# Designing a nanobody against a CoA-binding domain-containing protein

The target is a bacterial CoA-binding domain-containing protein, or possibly one domain of it.

Target sequence: MNVSDSEIKSLLQSYKSITVYGLSHDPSKPSHYVPVFIREKGWNVLGTYPKEHNVGSFPIFKNLNEIPKEDRKFIDVFRSSDKIPEVVDEIIALGGTEVLWLQLGISHPEAEKKAEDAGIKVVSNRCLIIEYNRFF

Starting nanobody, numbered sequentially rather than by an antibody scheme: QVQLQESGGGLVQAGGSLRLSCAASGTISSIALEGWYRQAPGKERELVAGIFSDGRLFYADSVKSRFTISRDNAKNTVYLQMNSLKPEDTAVYYCAAILVGPTVKFYWGQGTQVTVSS

Structure prediction before any mutation:
Amino acid sequence: MNVSDSEIKSLLQSYKSITVYGLSHDPSKPSHYVPVFIREKGWNVLGTYPKEHNVGSFPIFKNLNEIPKEDRKFIDVFRSSDKIPEVVDEIIALGGTEVLWLQLGISHPEAEKKAEDAGIKVVSNRCLIIEYNRFF
Amino acid sequence: QVQLQESGGGLVQAGGSLRLSCAASGTISSIALEGWYRQAPGKERELVAGIFSDGRLFYADSVKSRFTISRDNAKNTVYLQMNSLKPEDTAVYYCAAILVGPTVKFYWGQGTQVTVSS
């Protein structure tokens, strides 16, 4: 489901902390250079990755539940579309998430609707760098 | 530094086709994503199509199946083939690139006008 331009712009102005689900240490991948871009915009950036503890200067946690609720209101996901249902189940069970952002090439309509029904604003198939440069 | 030069815009009747070109020069090896944006009068620029350095392709829903992005690596040129054009495709089309180095930078071309008459 697509959100309006005004909603996306508002989301990008309303948050200053973001959790990157699947933050990569490989600088050639969007799952690394997008977090770098967002940090350069002054955001507090944290990440999760199953096997990595540190990626450059980013705080990386194995599991989402290790991140304080105030730092995971806005979750940016770099996981394949087939993994999104389990991500959505996890964020609903933990509570406190307000925005779920699925990066470019990632969407799962059924899981997205489940997140929306739980009160989470969903943006899918969008690149944060691209959206920032559209509006700012 | 990267310089982006668009060409191929113009006036075309609805249902027609155009092919836009974006030639890149400079530090080409650092480009992670190249794409096409468009800006209609009074609107924000919107993503039309993109191609990652690994070859993955992306399209806006409004142009899916009608537009095709491709790259000729030998010429450092990205193309946007636009078929079945509609008046609502009228916009200035900008080539854009994301460069990854010590910092992440975003570059625009100067734009090329596409006008689709009914």
């Amino acid at each position: 489901m697509n959100v309006s331009d005004s909603e996306i712009k508002s989301l990008l102005q309303s948050y200053k902390s973001i959790t990157v689900y699947g933050l990569s240490h490989d600088p050639s991948k969007p799952s690394h250079y997008v977090p770098v871009f967002i940090r350069e915009k002054g955001w507090n950036v944290l990440g999760t990755y199953p096997k990595e503890h540190n990626v450059g200067s980013f705080p990386i946690f194995k599991n989402l539940n290790e991140i304080p609720k105030e730092d995971r209101k806005f979750i940016d996901v770099f996981r394949s579309s087939d993994k999104i249902p389990e991500v959505v189940d996890e964020i609903i069970a933990l509570g406190g998430t307000e925005v779920l952002w699925l990066q470019l090439g990632i969407s799962h309509p059924e899981a997205e609707k489940k997140a929306e029904d739980a009160g989470i604003k969903v943006v899918s198939n969008r690149c944060l760098i691209i959206e920032y440069n559209r509006f700012f | 530094q990267v310089q982006l030069q668009e060409s191929g815009g113009g006036l075309v009747q609805a249902g027609g086709s155009l092919r836009l070109s974006c030639a890149a020069s400079g530090t080409i090896s650092s480009i992670a994503l190249e794409g096409w944006y468009r800006q209609a009068p009074g609107k924000e620029r919107e993503l039309v199509a993109g191609i990652f350095s690994d070859g993955r392709l992306f399209y806006a829903d409004s142009v899916k199946s009608r537009f095709t992005i491709s790259r000729d690596n030998a010429k450092n040129t990205v193309y946007l083939q636009m078929n079945s054009l509609k008046p609502e495709d009228t916009a200035v089309y900008y080539c854009a690139a994301i460069l990854v180095g010590p910092t992440v930078k975003f570059y625009w071309g100067q734009g090329t006008q596409v006008t689709v008459s009914s």

All structures and effects on binding described here are computed, and none has been tested by experiment.

## CDR1 and CDR3 against the target's helices

Problem: The starting nanobody is the first running best. How does it respond to L33Y+V104D, in CDR1 and CDR3?

Solution: Predicted affinity falls. Binder Leu33 originally rests on target Ile130, and binder Val104 against target Tyr33, Val36 and Phe37. Burying a charged aspartate in that hydrophobic patch is probably costly, but the mutant cannot be placed reliably on the target, and neither edit is isolated.

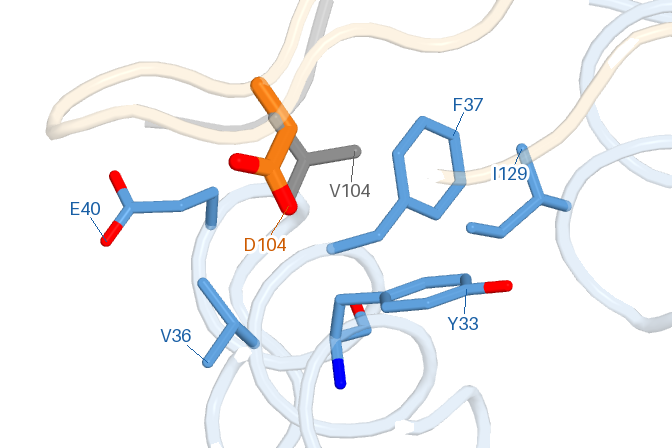
V104D, with the old side chain gray, the new one orange, and target residues including Tyr33, Val36 and Phe37 blue. In every panel, a dashed line is a polar contact in that particular model; the text counts only contacts that most of the models share.

Problem: What happens with L33T+I98V+F106Y, spread over the same two loops?

Solution: This mutant is expected to reduce affinity. Before the edits, binder Leu33, Ile98 and Phe106 meet target Ile130, Ile129 and Asn133, respectively. Shrinking two side chains and adding two hydroxyls may weaken nonpolar packing, although the resulting pose is too uncertain to confirm this.

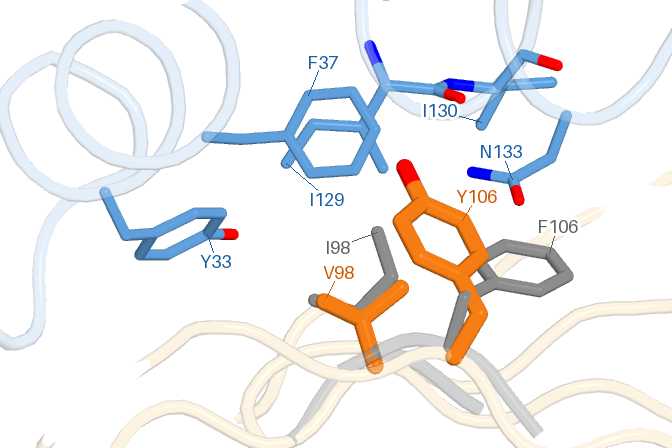
F106Y and I98V, laid onto the earlier pose, near target Ile129, Ile130 and Asn133.

Problem: What does V100L, one extra carbon in CDR3, do?

Solution: Predicted affinity rises, and the mutant becomes the running best. Both side chains lie against target Tyr33, but the longer leucine may cover the ring better. Elsewhere, binder framework residue Arg45 gains a hydrogen bond to the backbone of target Asn133.

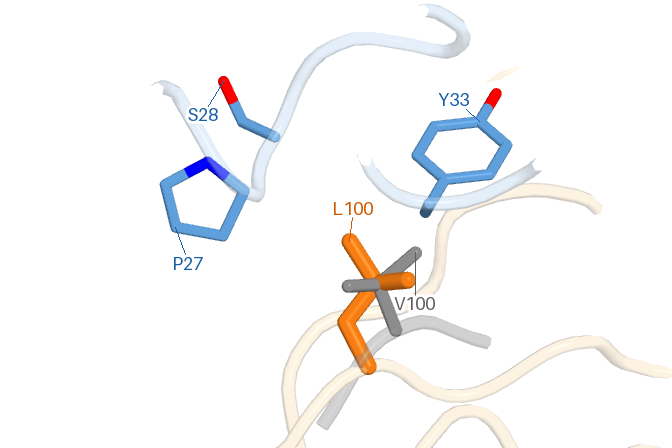
V100L beside target Pro27, Ser28 and Tyr33.

Problem: How does V104Y, further along CDR3, fare?

Solution: It is predicted to be severely damaging. Valine sits against target Tyr33, Val36 and Phe37, whereas tyrosine leaves the nanobody without a dependable pose. Since this edit stands alone, it suggests that the patch suits a compact hydrophobic group and has little room for a ring.

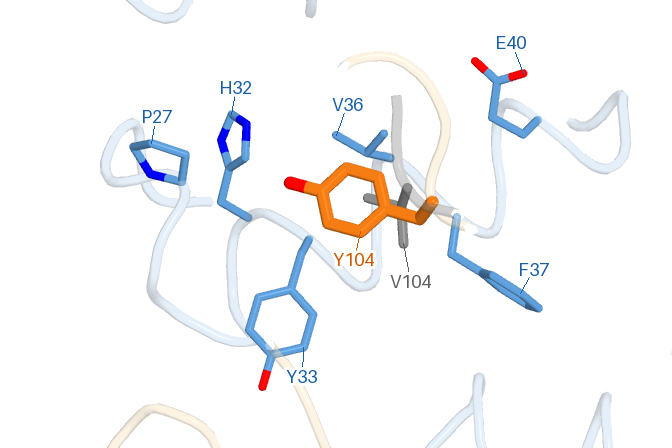
V104Y with target Tyr33, Val36, Phe37 and Glu40.

Problem: I98L exchanges one isomer for another in CDR3. What is the effect?

Solution: Predicted affinity increases sharply, and the edit is carried forward. Binder Ile98 touches target Ile129, while Leu98 keeps that contact and also reaches target Tyr33. Moving the branch one carbon outward apparently lets the same volume bridge two helical parts of the target.

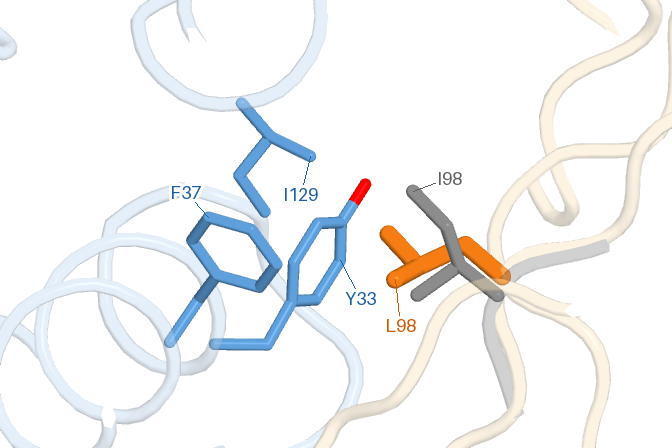
I98L with target Tyr33, Phe37 and Ile129.

## The CDR3 tip and the CDR1 flank

Problem: What follows from P102H in CDR3?

Solution: Predicted affinity is essentially unchanged, so the running best keeps proline. Both proline and histidine only graze target Glu40, which probably gives the new imidazole little to interact with.

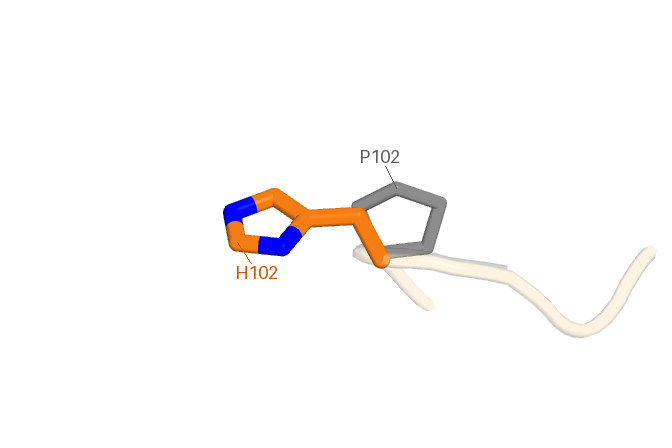
P102H, with no target residue close enough to be drawn.

Problem: How does L33F+E34M+T103S, two edits in CDR1 and one in CDR3, compare?

Solution: The calculation favors it, and all three edits join the running best. Binder Phe33 gives up leucine's contact with target Ile130, while binder Phe52 gains one there. Binder position 34 has no steady target contact as either glutamate or methionine, and Ser103 only brushes target Glu40, where threonine sat closely. An indirect adjustment of packing is plausible, but no single edit can take the credit.

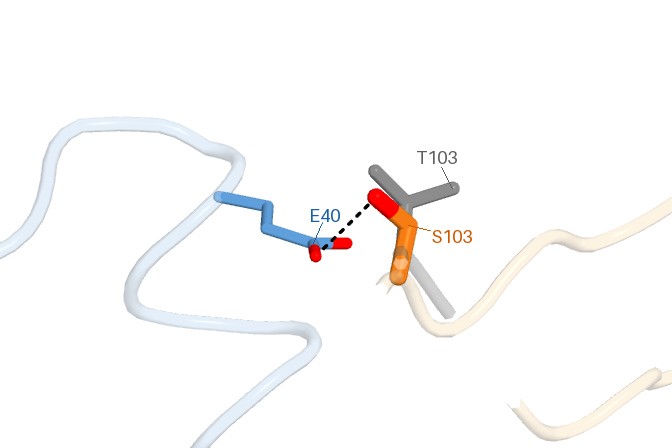
T103S beside target Glu40.

Problem: P102E puts a negative charge in CDR3. How does the nanobody respond?

Solution: The edit is predicted to be tolerated, with no clear gain, and is not kept. Repulsion from target Glu40 might be anticipated, but glutamate, like proline, scarcely reaches it. The charge may simply remain in water.

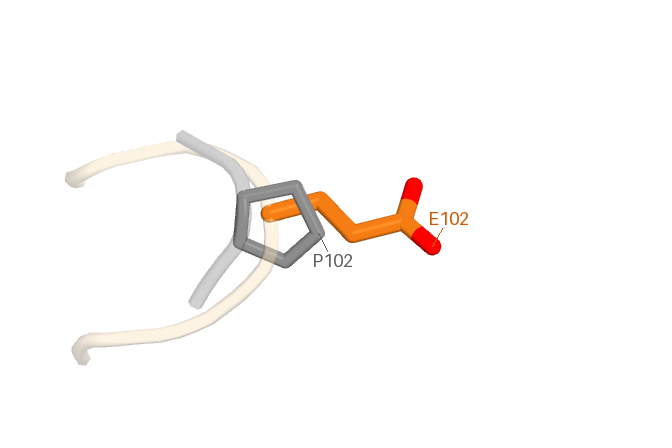
P102E, with no target residue near enough to show.

## Side chains around target Tyr33, Ile129 and Ile130

Problem: What is the result of F52A in CDR2?

Solution: Predicted affinity decreases, and phenylalanine stays. Binder Phe52 spans target Leu104, in a loop, and Ile130, in a helix. Alanine holds neither, presumably because a methyl group is too short to reach these hydrophobic side chains.

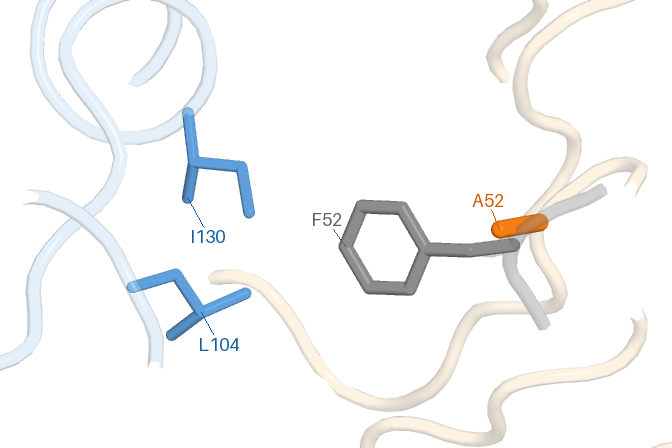
F52A with target Leu104 and Ile130.

Problem: Where does the CDR3 pair P102T+F106Y leave the design?

Solution: It is disfavored by the calculation. Binder position 102 still skims target Glu40, and Tyr106 keeps phenylalanine's contacts with target Ile129 and Asn133. However, binder Tyr37 loses its hydrogen bond to the target Ile130 backbone and its contact with Asn133, and binder Phe52 parts from Ile130. The added ring hydroxyl may disturb its neighbors, though F106Y is never tested alone.

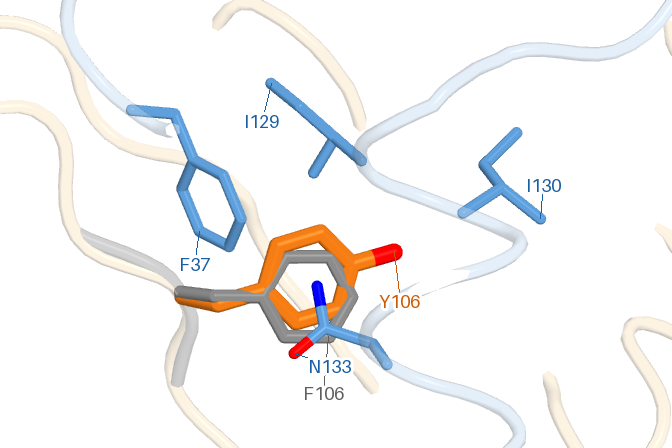
F106Y among target Phe37, Ile129, Ile130 and Asn133.

Problem: What does L100T do in CDR3?

Solution: It is expected to reduce affinity. Threonine still touches target Tyr33, but it is shorter and more polar than leucine and probably offers the ring less nonpolar surface.

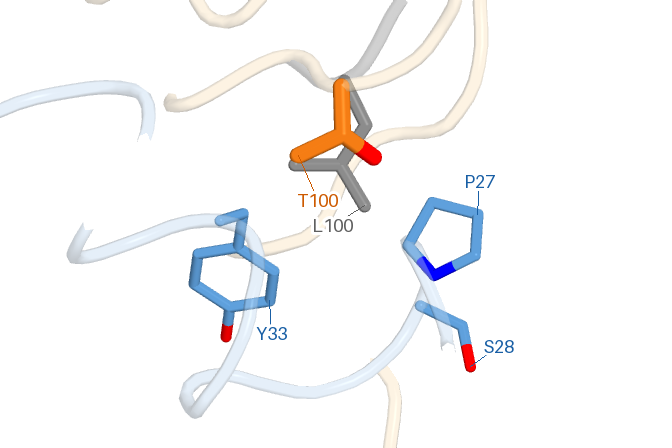
L100T near target Pro27, Ser28 and Tyr33.

Problem: L98F+S103L enlarges two CDR3 side chains. What happens?

Solution: Predicted affinity falls steeply. Binder Phe98 retains leucine's partners, target Tyr33 and Ile129, and binder Leu103 meets target Glu40 more fully than serine does. Meanwhile, binder Tyr37 loses contact with target Asn133. A rigid ring at position 98 may crowd the interface, but the two edits cannot be separated.

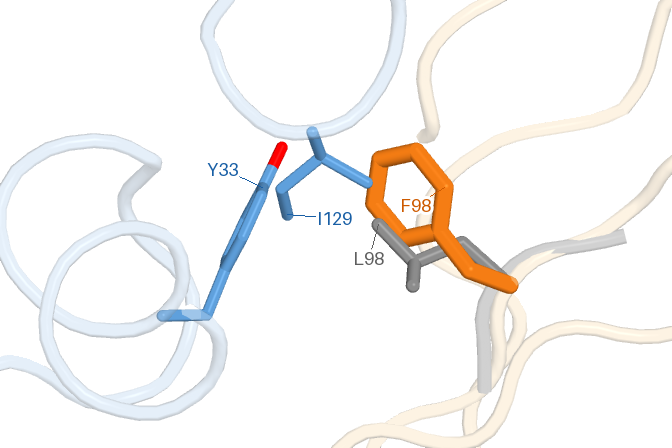
L98F with target Tyr33 and Ile129.

Problem: How does the CDR3 edit L100A compare with the running best?

Solution: The edit is predicted to be damaging, although contact with target Tyr33 persists. Leucine is thus favored over valine, threonine and alanine here. All four touch the same ring, so the extent of hydrophobic coverage probably makes the difference.

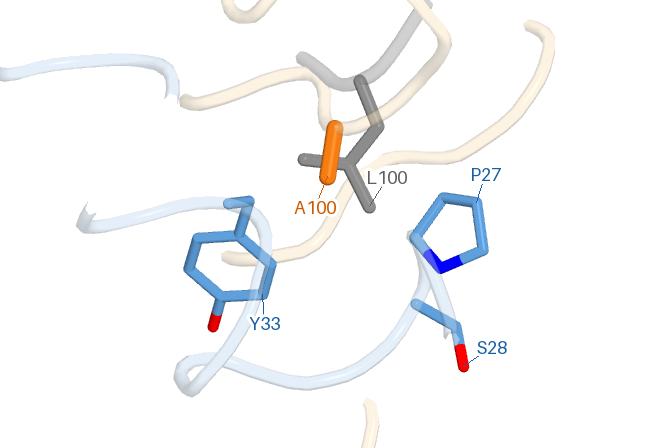
L100A beside target Pro27, Ser28 and Tyr33.

## CDR2 and the edges of the interface

Problem: What comes of F52W+S103Y, which places large aromatics in CDR2 and CDR3?

Solution: Predicted affinity holds about level, and the running best stands. Binder Trp52 spans target Leu104 and Ile130 as phenylalanine does, and binder Tyr103, like serine, hardly meets target Glu40. Binder Phe33 and Tyr37 gain contacts with target Ile130, a reminder that added contacts need not improve a prediction.

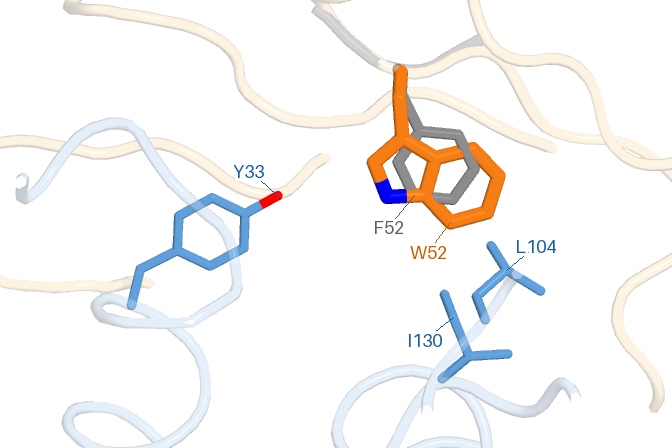
F52W with target Tyr33, Leu104 and Ile130.

Problem: A32F+R56W+P102F adds an aromatic residue to each CDR. How does it fare?

Solution: The calculation disfavors it, and the nanobody adopts a different pose. Binder position 32 moves from target Tyr33 to Val36. Binder Arg56 grazes target Pro30 and Leu104, whereas Trp56 settles on target Asn54, Val55 and Gly56. Binder position 102 trades a faint contact with target Glu40 for faint ones with Phe37, Lys41 and Asn133. The combined bulk may not fit the earlier orientation.

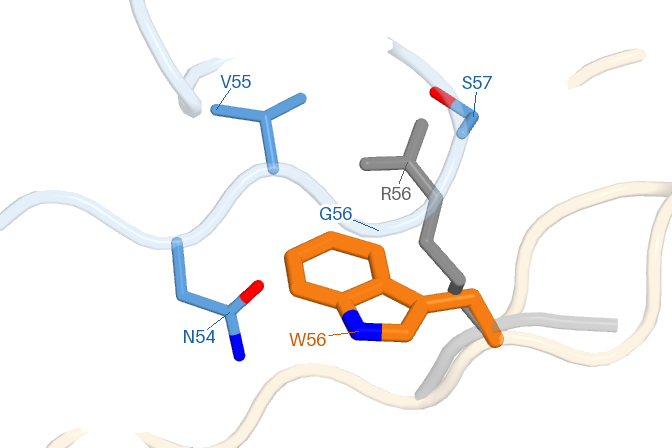
R56W, with the old binder laid onto the new pose, near target Asn54, Val55, Gly56 and Ser57.

Problem: What is the effect of F52L+R56Y+F58Y, all within CDR2?

Solution: Predicted affinity decreases greatly. Binder Leu52 loses phenylalanine's hold on target Leu104 and Ile130. Binder Tyr56 only brushes Leu104, without arginine's light touch on target Pro30, and Tyr58 loses the marginal Leu104 contact of Phe58. As with F52A, the result is consistent with a need for a ring at position 52, though the other edits may contribute.

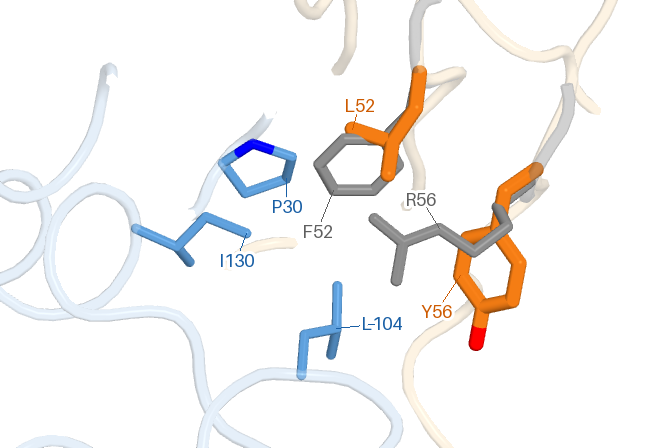
F52L and R56Y with target Pro30, Leu104 and Ile130.

Problem: How does L57I+F58L, in the same loop, turn out?

Solution: The pair is predicted to be advantageous and enters the running best. Binder Leu58 nestles against target Leu104, which phenylalanine scarcely reaches, while position 57 has no stable target contact before or after. Binder Phe33 gains contact with target Ile130, and binder Arg45 loses its hydrogen bond to the target Asn133 backbone. Closer packing between the leucines is a plausible cause, but Ile57 could also help by shaping the loop.

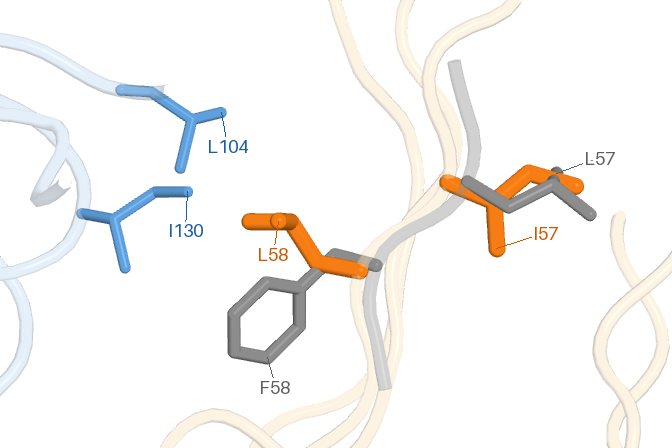
F58L and L57I with target Leu104 and Ile130.

Problem: What does S103F do in CDR3?

Solution: Predicted affinity barely moves, so serine remains. In the running best, binder Ser103 now forms a hydrogen bond with target Glu40. Phenylalanine replaces that bond with packing on the same residue, and binder Arg45 regains its bond to the target Asn133 backbone. These changes may roughly cancel.

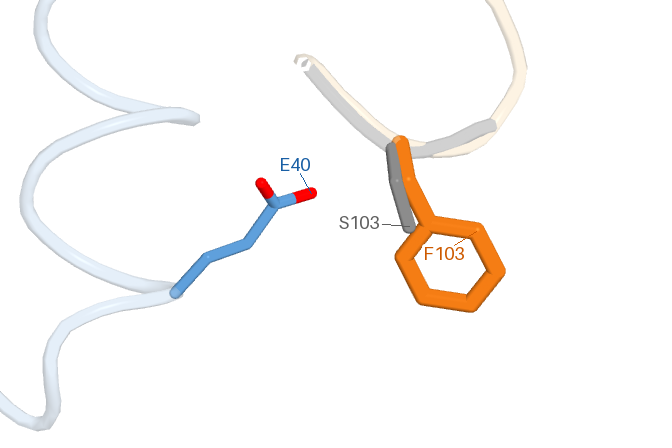
S103F beside target Glu40.

## The whole interface

The overall best design carries L33F+E34M+L57I+F58L+I98L+V100L+T103S. Its predicted affinity is far higher than that of the starting nanobody, and its interface is modeled with confidence.

Final sequence: QVQLQESGGGLVQAGGSLRLSCAASGTISSIAFMGWYRQAPGKERELVAGIFSDGRILYADSVKSRFTISRDNAKNTVYLQMNSLKPEDTAVYYCAALLLGPSVKFYWGQGTQVTVSS

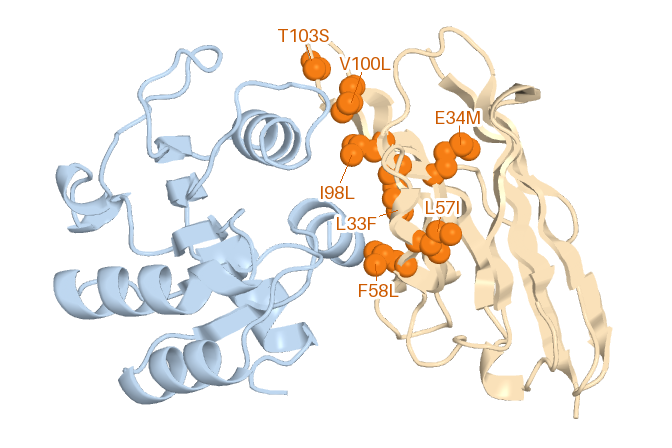
The final complex, with the target pale blue, the binder pale orange and side chains that differ from the start as orange spheres.

The predictions favor closely fitted aliphatic side chains in CDR3. Binder Leu98 bridges target Tyr33 and Ile129, binder Leu100 covers Tyr33, and binder Val104 fits against target Tyr33, Val36 and Phe37. Single edits support each of these choices.

Around target Leu104 and Ile130, they favor an aromatic residue at binder position 52, either phenylalanine or apparently tryptophan. Binder Leu58 and Phe33 add hydrophobic contacts there, although each arrives with other edits.

The unedited framework also contributes in the model. Binder Tyr37 forms a hydrogen bond with the target Ile130 backbone, the backbone of binder Arg45 bonds to target Arg134, and binder Glu44 makes a salt bridge with target Lys9. Near target Glu40, binder positions 102 and 103 accept varied side chains with little predicted effect.

The calculations argue against shortening binder Leu100, removing the ring at 52 or putting tyrosine at 104. Less directly, because the evidence comes from combined edits, they also discourage aspartate at 104, phenylalanine at 98, tyrosine at 106 and adding aromatic bulk to all three CDRs at once.